The target was a PemK/MazF family toxin of a type II toxin-antitoxin system from Burkholderiales.

Target sequence: MRGDLVTIATQGDLGKPRPALVIQSDLFHEHPTLTVLPVTGTLVSAPLLRVTVHATPENGLQKTSQIMIDKAITVKQEKVGPAFGRLDANGLIEIERALAVFLGIAK

Starting minibinder sequence: DDEAIKKLINNVKKLLRWLKETDDEESQEFLASIIKRIIKKLRKLAKELDGKRRKKLKKIIKRLISLVKRNKGNFDDDDDDD

Predicted complex (target, then binder):
């Protein structure tokens, strides 16, 4: 579901598992792939490309993390693990704004 | 009910496979934290089952925990006698 935080395997069949945010519309829930934004625990100063998210029980993150706006990836459903948390509505709106700016849709 | 339990067990098995395939400690700790949460959900569901089904699920949970500990020896789940 859009706004879920899931585990994904990236970079080949034996890629390192990492958290990711589901940004794909729920209208495409039966599609064999899923488009997500990776989440990193490495914090950098890049305000338009990194959105900082603090750990909460609801989102299930273990530490303060950043969502990587510029690194959208599409993976096969078998590379997607279970949802372990969910971004709140305000956090998802912030991500959507950042995506619109990054993709040149806003303005 | 049975479908929800099967899904959770399969999710743990998937995460266990990924845990076996990674030697990165940060990824291992992340995966273990998710497995711990799923096991807590399975324990809650077991409390809602009757006799034989409850015992079957508790056995499965103990086996899953054992497999996690083989792959991450410091996996801490203190609630095995629930």
């Amino acid at each position: 579901m859009r706004g879920d935080l899931v585990t994904i395997a990236t970079q080949g069949d034996l890629g390192k598992p990492r958290p990711a945010l589901v940004i794909q519309s729920d209208l495409f829930h039966e599609h064999p792939t899923l488009t997500v934004l990776p989440v990193t625990g490495t914090l950098v100063s890049a305000p338009l490309l990194r959105v900082t998210v603090h750990a909460t029980p609801e989102n299930g993150l273990q530490k303060t993390s950043q969502i990587m706006i510029d690194k959208a990836i599409t993976v096969k459903q078998e590379k997607v693990g279970p949802a372990f948390g969910r971004l709140d509505a305000n956090g998802l709106i912030e991500i959507e704004r950042a995506l619109a700016v990054f993709l040149g849709i806003a303005k | 009910d049975d479908e929800a339990i099967k899904k959770l067990i399969n999710n743990v098995k998937k995460l266990l496979r990924w845990l076996k395939e990674t030697d990165d400690e940060e990824s291992q700790e992340f995966l273990a934290s998710i497995i711990k949460r799923i096991i807590k959900k399975l324990r809650k569901l077991a409390k809602e089952l009757d006799g034989k089904r409850r015992k079957k699920l508790k056995k499965i949970i103990k086996r899953l925990i054992s497999l996690v500990k083989r792959n991450k020896g410091n996996f801490d789940d203190d609630d095995d006698d629930d």

All structures and outcomes were computed rather than measured, with each mutation judged by how a prediction model rated the interface.

The first trial gave the binder tyrosine in place of Leu15, lysine in place of Glu21 and threonine in place of Glu26. Leu15 had rested on the target's Pro82, Glu21 had no lasting contact, and Glu26 formed a salt bridge with the target's Lys63. Predicted affinity sank below that of the template, the best design so far. The variant could not be placed reliably on the target. Crowding by tyrosine or loss of the charge pair may have been responsible.

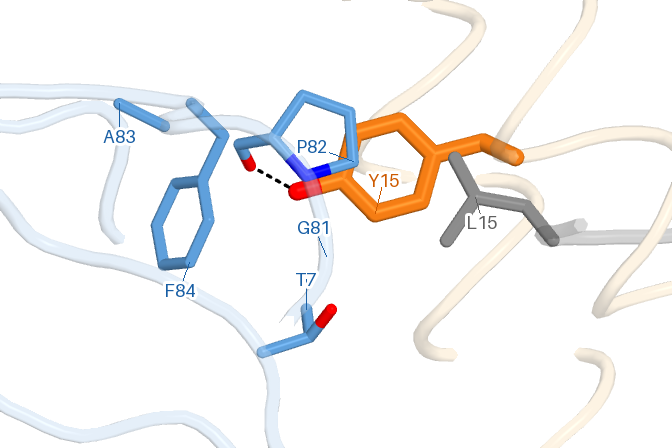
Tyrosine in place of Leu15 near the target's Thr7 and Pro82, with the old side chain gray, the new one orange and target residues blue. The close-ups each come from a single predicted structure, whose polar contacts are dashed; the text counts only contacts that most of the models share.

The second trial put phenylalanine in place of Asn11, which lay against the target's Pro82, and serine in place of Asp24, which formed a salt bridge with the target's Lys16. Binding-wise, the variant was predicted to be impaired. Its position on the target became uncertain. Serine could not supply the negative charge, and the ring may have been too bulky beside the proline.

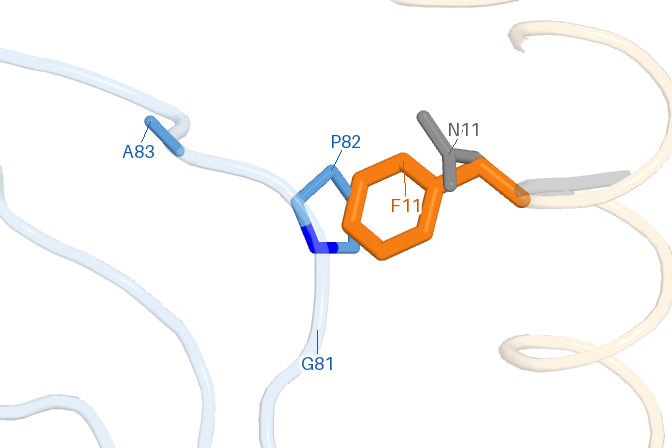
Phenylalanine in place of Asn11, overlaid on the template's pose beside the target's Gly81, Pro82 and Ala83.

The third trial combined isoleucine in place of Thr22, glutamate in place of Asp24 and leucine in place of Arg37. Thr22 grazed the target's Pro17, Asp24 paired with its Lys16, and Arg37 hydrogen-bonded to its backbone at Gly60 and Phe84. With these mutations, the binder was expected to bind worse. No dependable pose emerged. Leucine's side chain cannot donate hydrogen bonds, a plausible cause, although either loop mutation could have contributed.

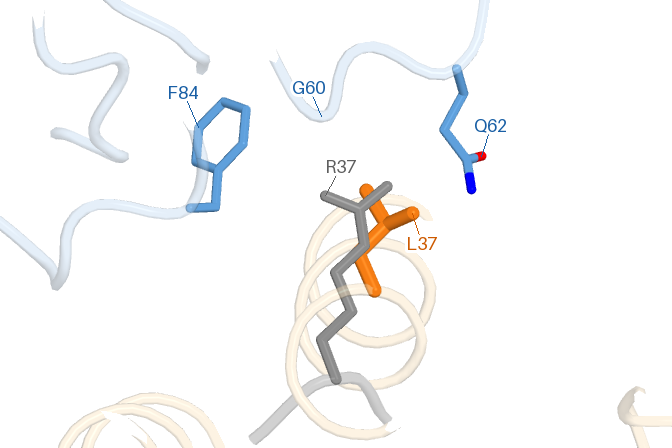
Leucine in place of Arg37, with the target's Gly60, Gln62 and Phe84.

The fourth trial again put tyrosine in place of Leu15, over the target's Pro82, now with aspartate in place of the noncontacting Glu21. In short, weaker binding was predicted. The pose was again uncertain, even with Glu26 retained. Suspicion therefore fell on the tyrosine, though it was never tested apart from a mutation at position 21.

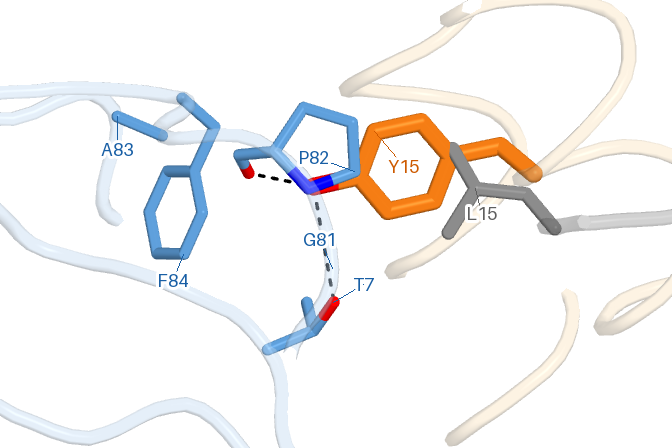
Tyrosine in place of Leu15, with the target's Thr7 and Gly81 through Phe84.

The fifth trial put alanine in place of Ser27, a residue in the binder's second helix that hydrogen-bonded to the backbone of the target's Pro17. Predicted affinity rose, and the variant became the template. Ala27 packed against the target's Lys16, which also gained a salt bridge from the binder's Glu26. Alanine favors helices more than serine does, and this, with the new contacts, may have outweighed the lost hydrogen bond.

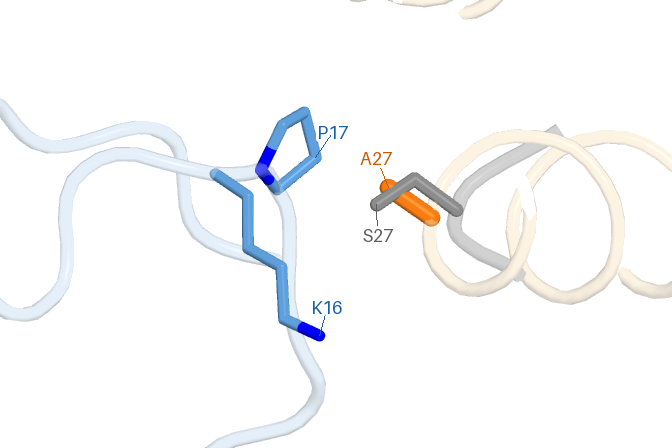
Alanine in place of Ser27, beside the target's Lys16 and Pro17.

The sixth trial put valine in place of Ile34, which leaned on the target's Phe84. Modelled binding improved, and the valine was carried forward. Val34 touched the same ring, so the contacts did not explain the gain. Perhaps the shorter side chain let the helix sit more comfortably.

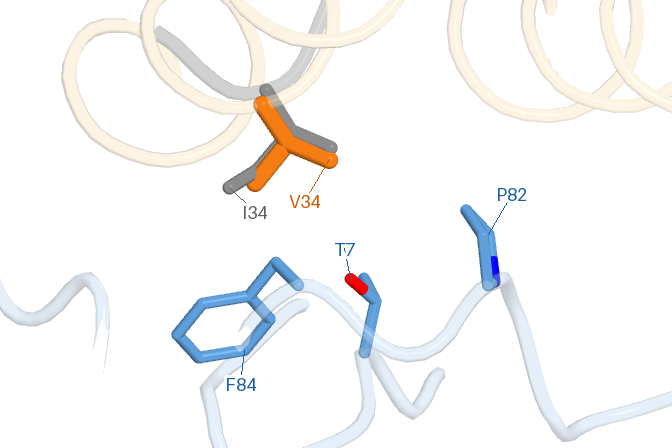
Valine in place of Ile34, with the target's Thr7, Pro82 and Phe84.

The seventh trial put glycine in place of both Asp24 and Ala27, each of which touched the target's Lys16. With this pair, the binder was predicted to bind far worse. The salt bridge from position 24 vanished, Gly27 only brushed the target's Pro17, and the binder's Trp18 lost its contact with that proline. The glycines probably both stripped away useful contacts and loosened the loop and adjoining helix.

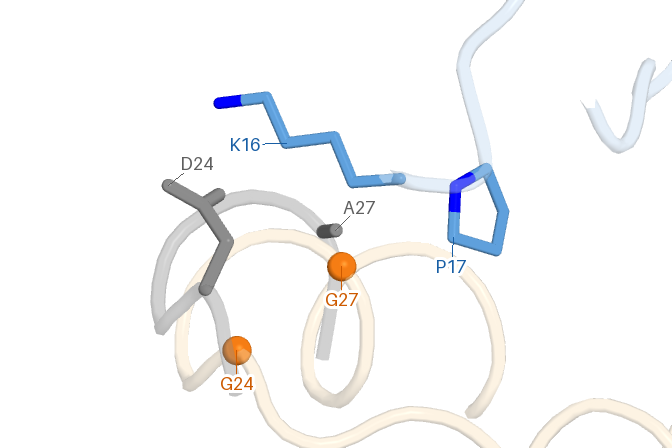
Glycine in place of Asp24 and Ala27, near the target's Lys16 and Pro17.

The eighth trial introduced histidine in place of Phe30, lysine in place of Asp76 and asparagine in place of Asp82. Phe30 had nestled among the target's Thr7, Arg18, Pro19 and Phe84, while the aspartates, in the binder's tail, had no stable contacts. The short version was better predicted binding, and all three mutations entered the template. His30 kept the ring's packing and added a hydrogen bond to Thr7, although the binder's Leu15 drew away from Thr7, and its Trp18 from the target's Ile8 and Pro17. A polar ring plausibly suited the threonine hydroxyl, but the less acidic tail might also have helped.

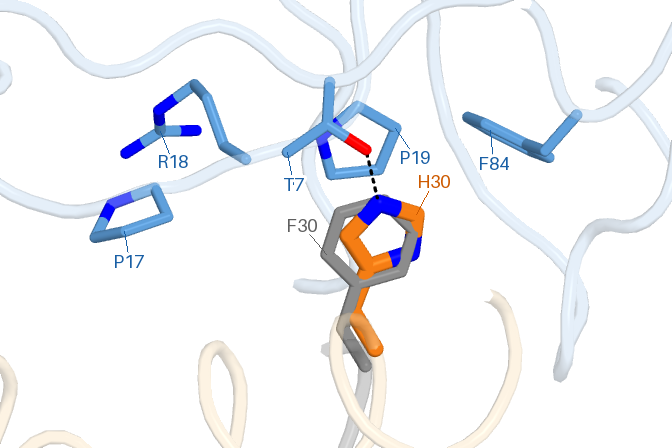
Histidine in place of Phe30, among the target's Thr7, Pro17, Arg18, Pro19 and Phe84.

The ninth trial put aspartate in place of Asn71, in the binder's third helix and clear of the target. Predicted affinity stayed roughly level, and the template was retained. Asp71 made no contact either, so its charge presumably had nothing to act on.

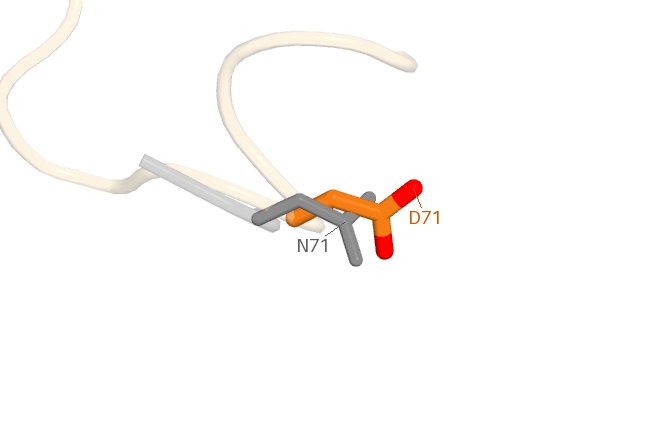
Aspartate in place of Asn71, with no target residue close enough to draw.

The tenth trial put phenylalanine in place of Leu15, the first-helix residue resting on the target's Pro82. Computed binding was severely impaired. The ring touched both Pro82 and Thr7, and the binder's Trp18 regained the target's Ile8 and Pro17. However, the binder's Lys14 lost its hydrogen bond to the backbone of the target's Glu78, and Glu26 lost its salt bridge to the target's Lys63. An aromatic ring here seemingly pushed the binder out of register, consistent with both tyrosine variants.

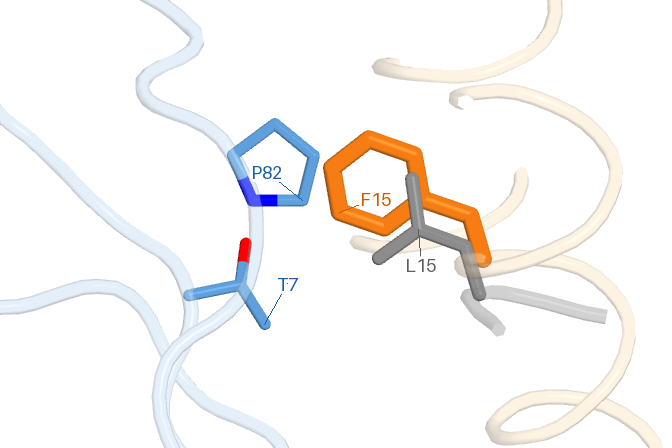
Phenylalanine in place of Leu15, with the target's Thr7 and Pro82.

The eleventh trial put arginine in place of Lys41, a second-helix residue with no steady partner on the target. With this mutation, the binder was expected to bind about equally well, and the lysine stayed. Arginine preserved the charge and likewise found no partner.

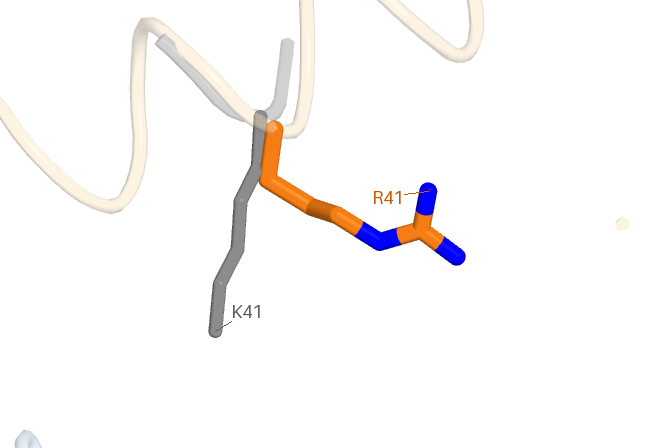
Arginine in place of Lys41, with no target residue near enough to show.

The twelfth trial combined arginine in place of Lys14, methionine in place of Asp24 and leucine in place of His30. Lys14 had hydrogen-bonded to the target's backbone at Glu78 and Val80, Asp24 paired with its Lys16, and His30 hydrogen-bonded to its Thr7. In brief, much weaker binding was predicted. The model found no convincing placement. Methionine and leucine could not reproduce the polar contacts, and arginine may have fitted the backbone differently, but their shares could not be separated.

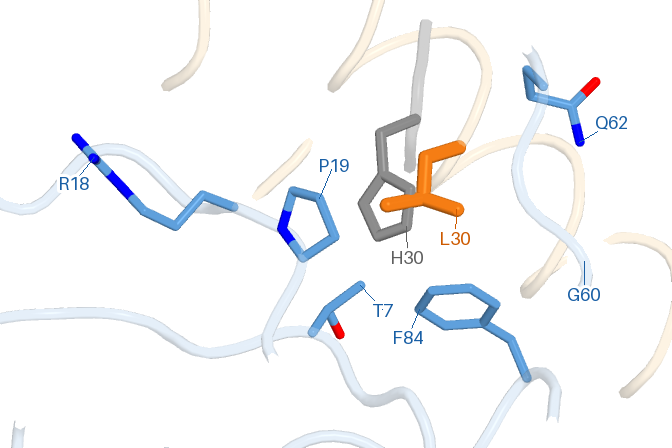
Leucine in place of His30, with target residues including Thr7, Pro19 and Phe84.

The thirteenth trial put phenylalanine in place of Glu26, which bridged to the target's Lys16 and Lys63, and asparagine in place of Arg37, which now hydrogen-bonded to the target's backbone at Pro57 and Phe84. Predicted affinity fell below the template's. Phe26 packed against the target's Pro19, Thr40, Gly41 and Lys63, and the binder's Leu15 and Trp18 gained packing too, but the shorter Asn37 made no lasting contact. The added packing apparently could not repay the lost salt bridges and hydrogen bonds.

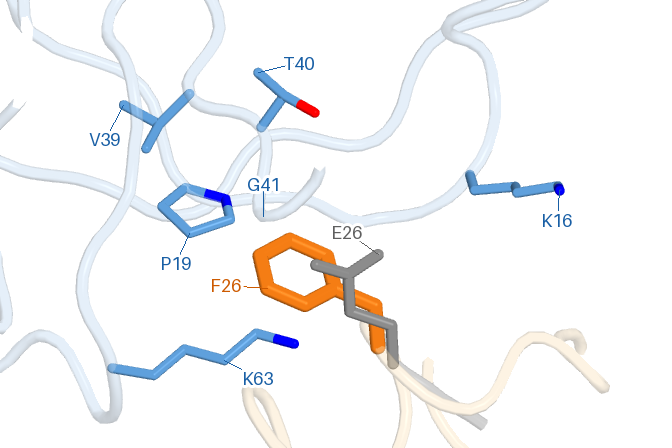
Phenylalanine in place of Glu26, with target residues including Lys16, Pro19, Thr40 and Lys63.

The fourteenth trial put threonine in place of Ile60, in the binder's third helix and away from the interface. Modelled binding was essentially unchanged, and the mutation was not kept. Thr60 also lay out of the target's reach, which probably explained the indifference.

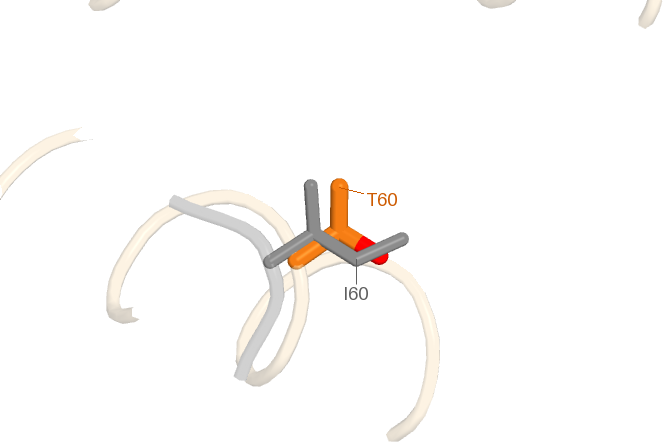
Threonine in place of Ile60, with no target residue within drawing distance.

The fifteenth trial put tryptophan in place of His30, which sat among the target's Thr7, Arg18, Pro19 and Phe84. With this mutation alone, the binder was predicted to bind far worse. It no longer settled into a credible pose. A site that had accommodated phenylalanine and histidine was probably too tight for a double ring.

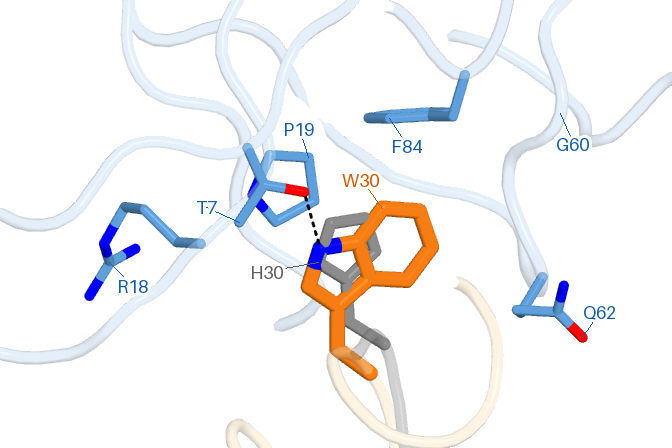
Tryptophan in place of His30, with target residues including Thr7, Arg18, Pro19 and Phe84.

The sixteenth trial put glycine in place of Asn11, which lay against the target's Pro82, and arginine in place of the noncontacting Lys40. The upshot was better predicted binding, and both mutations were kept. Gly11 only skimmed Pro82 and Arg40 found no partner, but the binder's Trp18, Arg37 and Ile38 gained packing on the target's Ile8, Gly60 and Pro82, respectively. Removing the side chain may have allowed a closer approach, in keeping with the earlier phenylalanine variant at position 11, though neither mutation was tested alone.

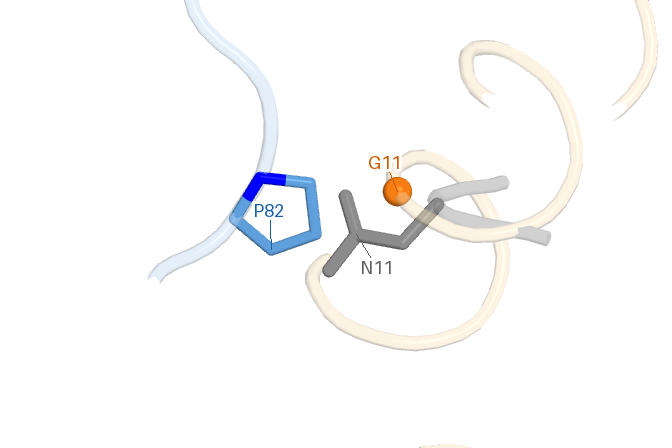
Glycine in place of Asn11, beside the target's Pro82.

This variant was the best overall, with a confidently modelled interface and far better predicted binding than the starting design. It carried the new residues Gly11, Ala27, His30, Val34, Arg40, Lys76 and Asn82.

Final sequence: DDEAIKKLINGVKKLLRWLKETDDEEAQEHLASVIKRIIRKLRKLAKELDGKRRKKLKKIIKRLISLVKRNKGNFKDDDDDN

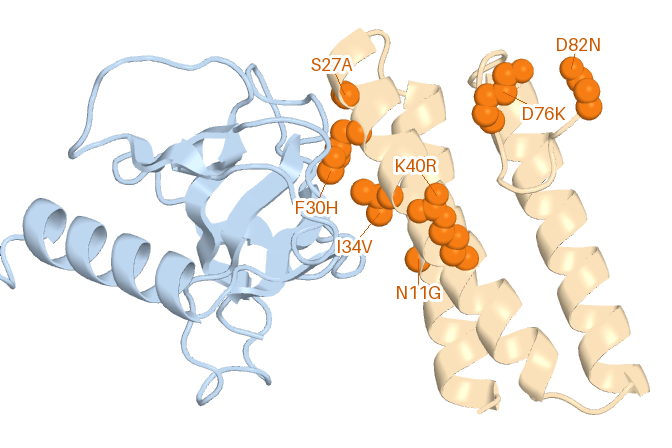
The final complex, with the target pale blue, the binder pale orange and side chains that differ from the start as orange spheres.

The predictions favored a close-fitting, largely nonpolar center. The binder's Trp18, never varied, spanned the target's Thr7 to Ala9, Pro17 and Lys79 to Gly81. Around it, they favored Leu15 on the target's Pro82, Ala27 by its Pro17, Val34 on its Phe84, and a single ring at position 30, preferably one able to hydrogen-bond to its Thr7. With less certainty, they favored minimal bulk at position 11.

At the rim, the favored designs kept the binder's acidic Asp24 and Glu26 facing the target's Lys16 and Lys63, and the long hydrogen-bond donors Lys14 and Arg37 reaching its backbone, although these were only ever replaced in combination. The predictions argued against aromatic rings at position 15, tryptophan at 30, paired glycines at 24 and 27, and trading the rim's polar contacts for extra packing.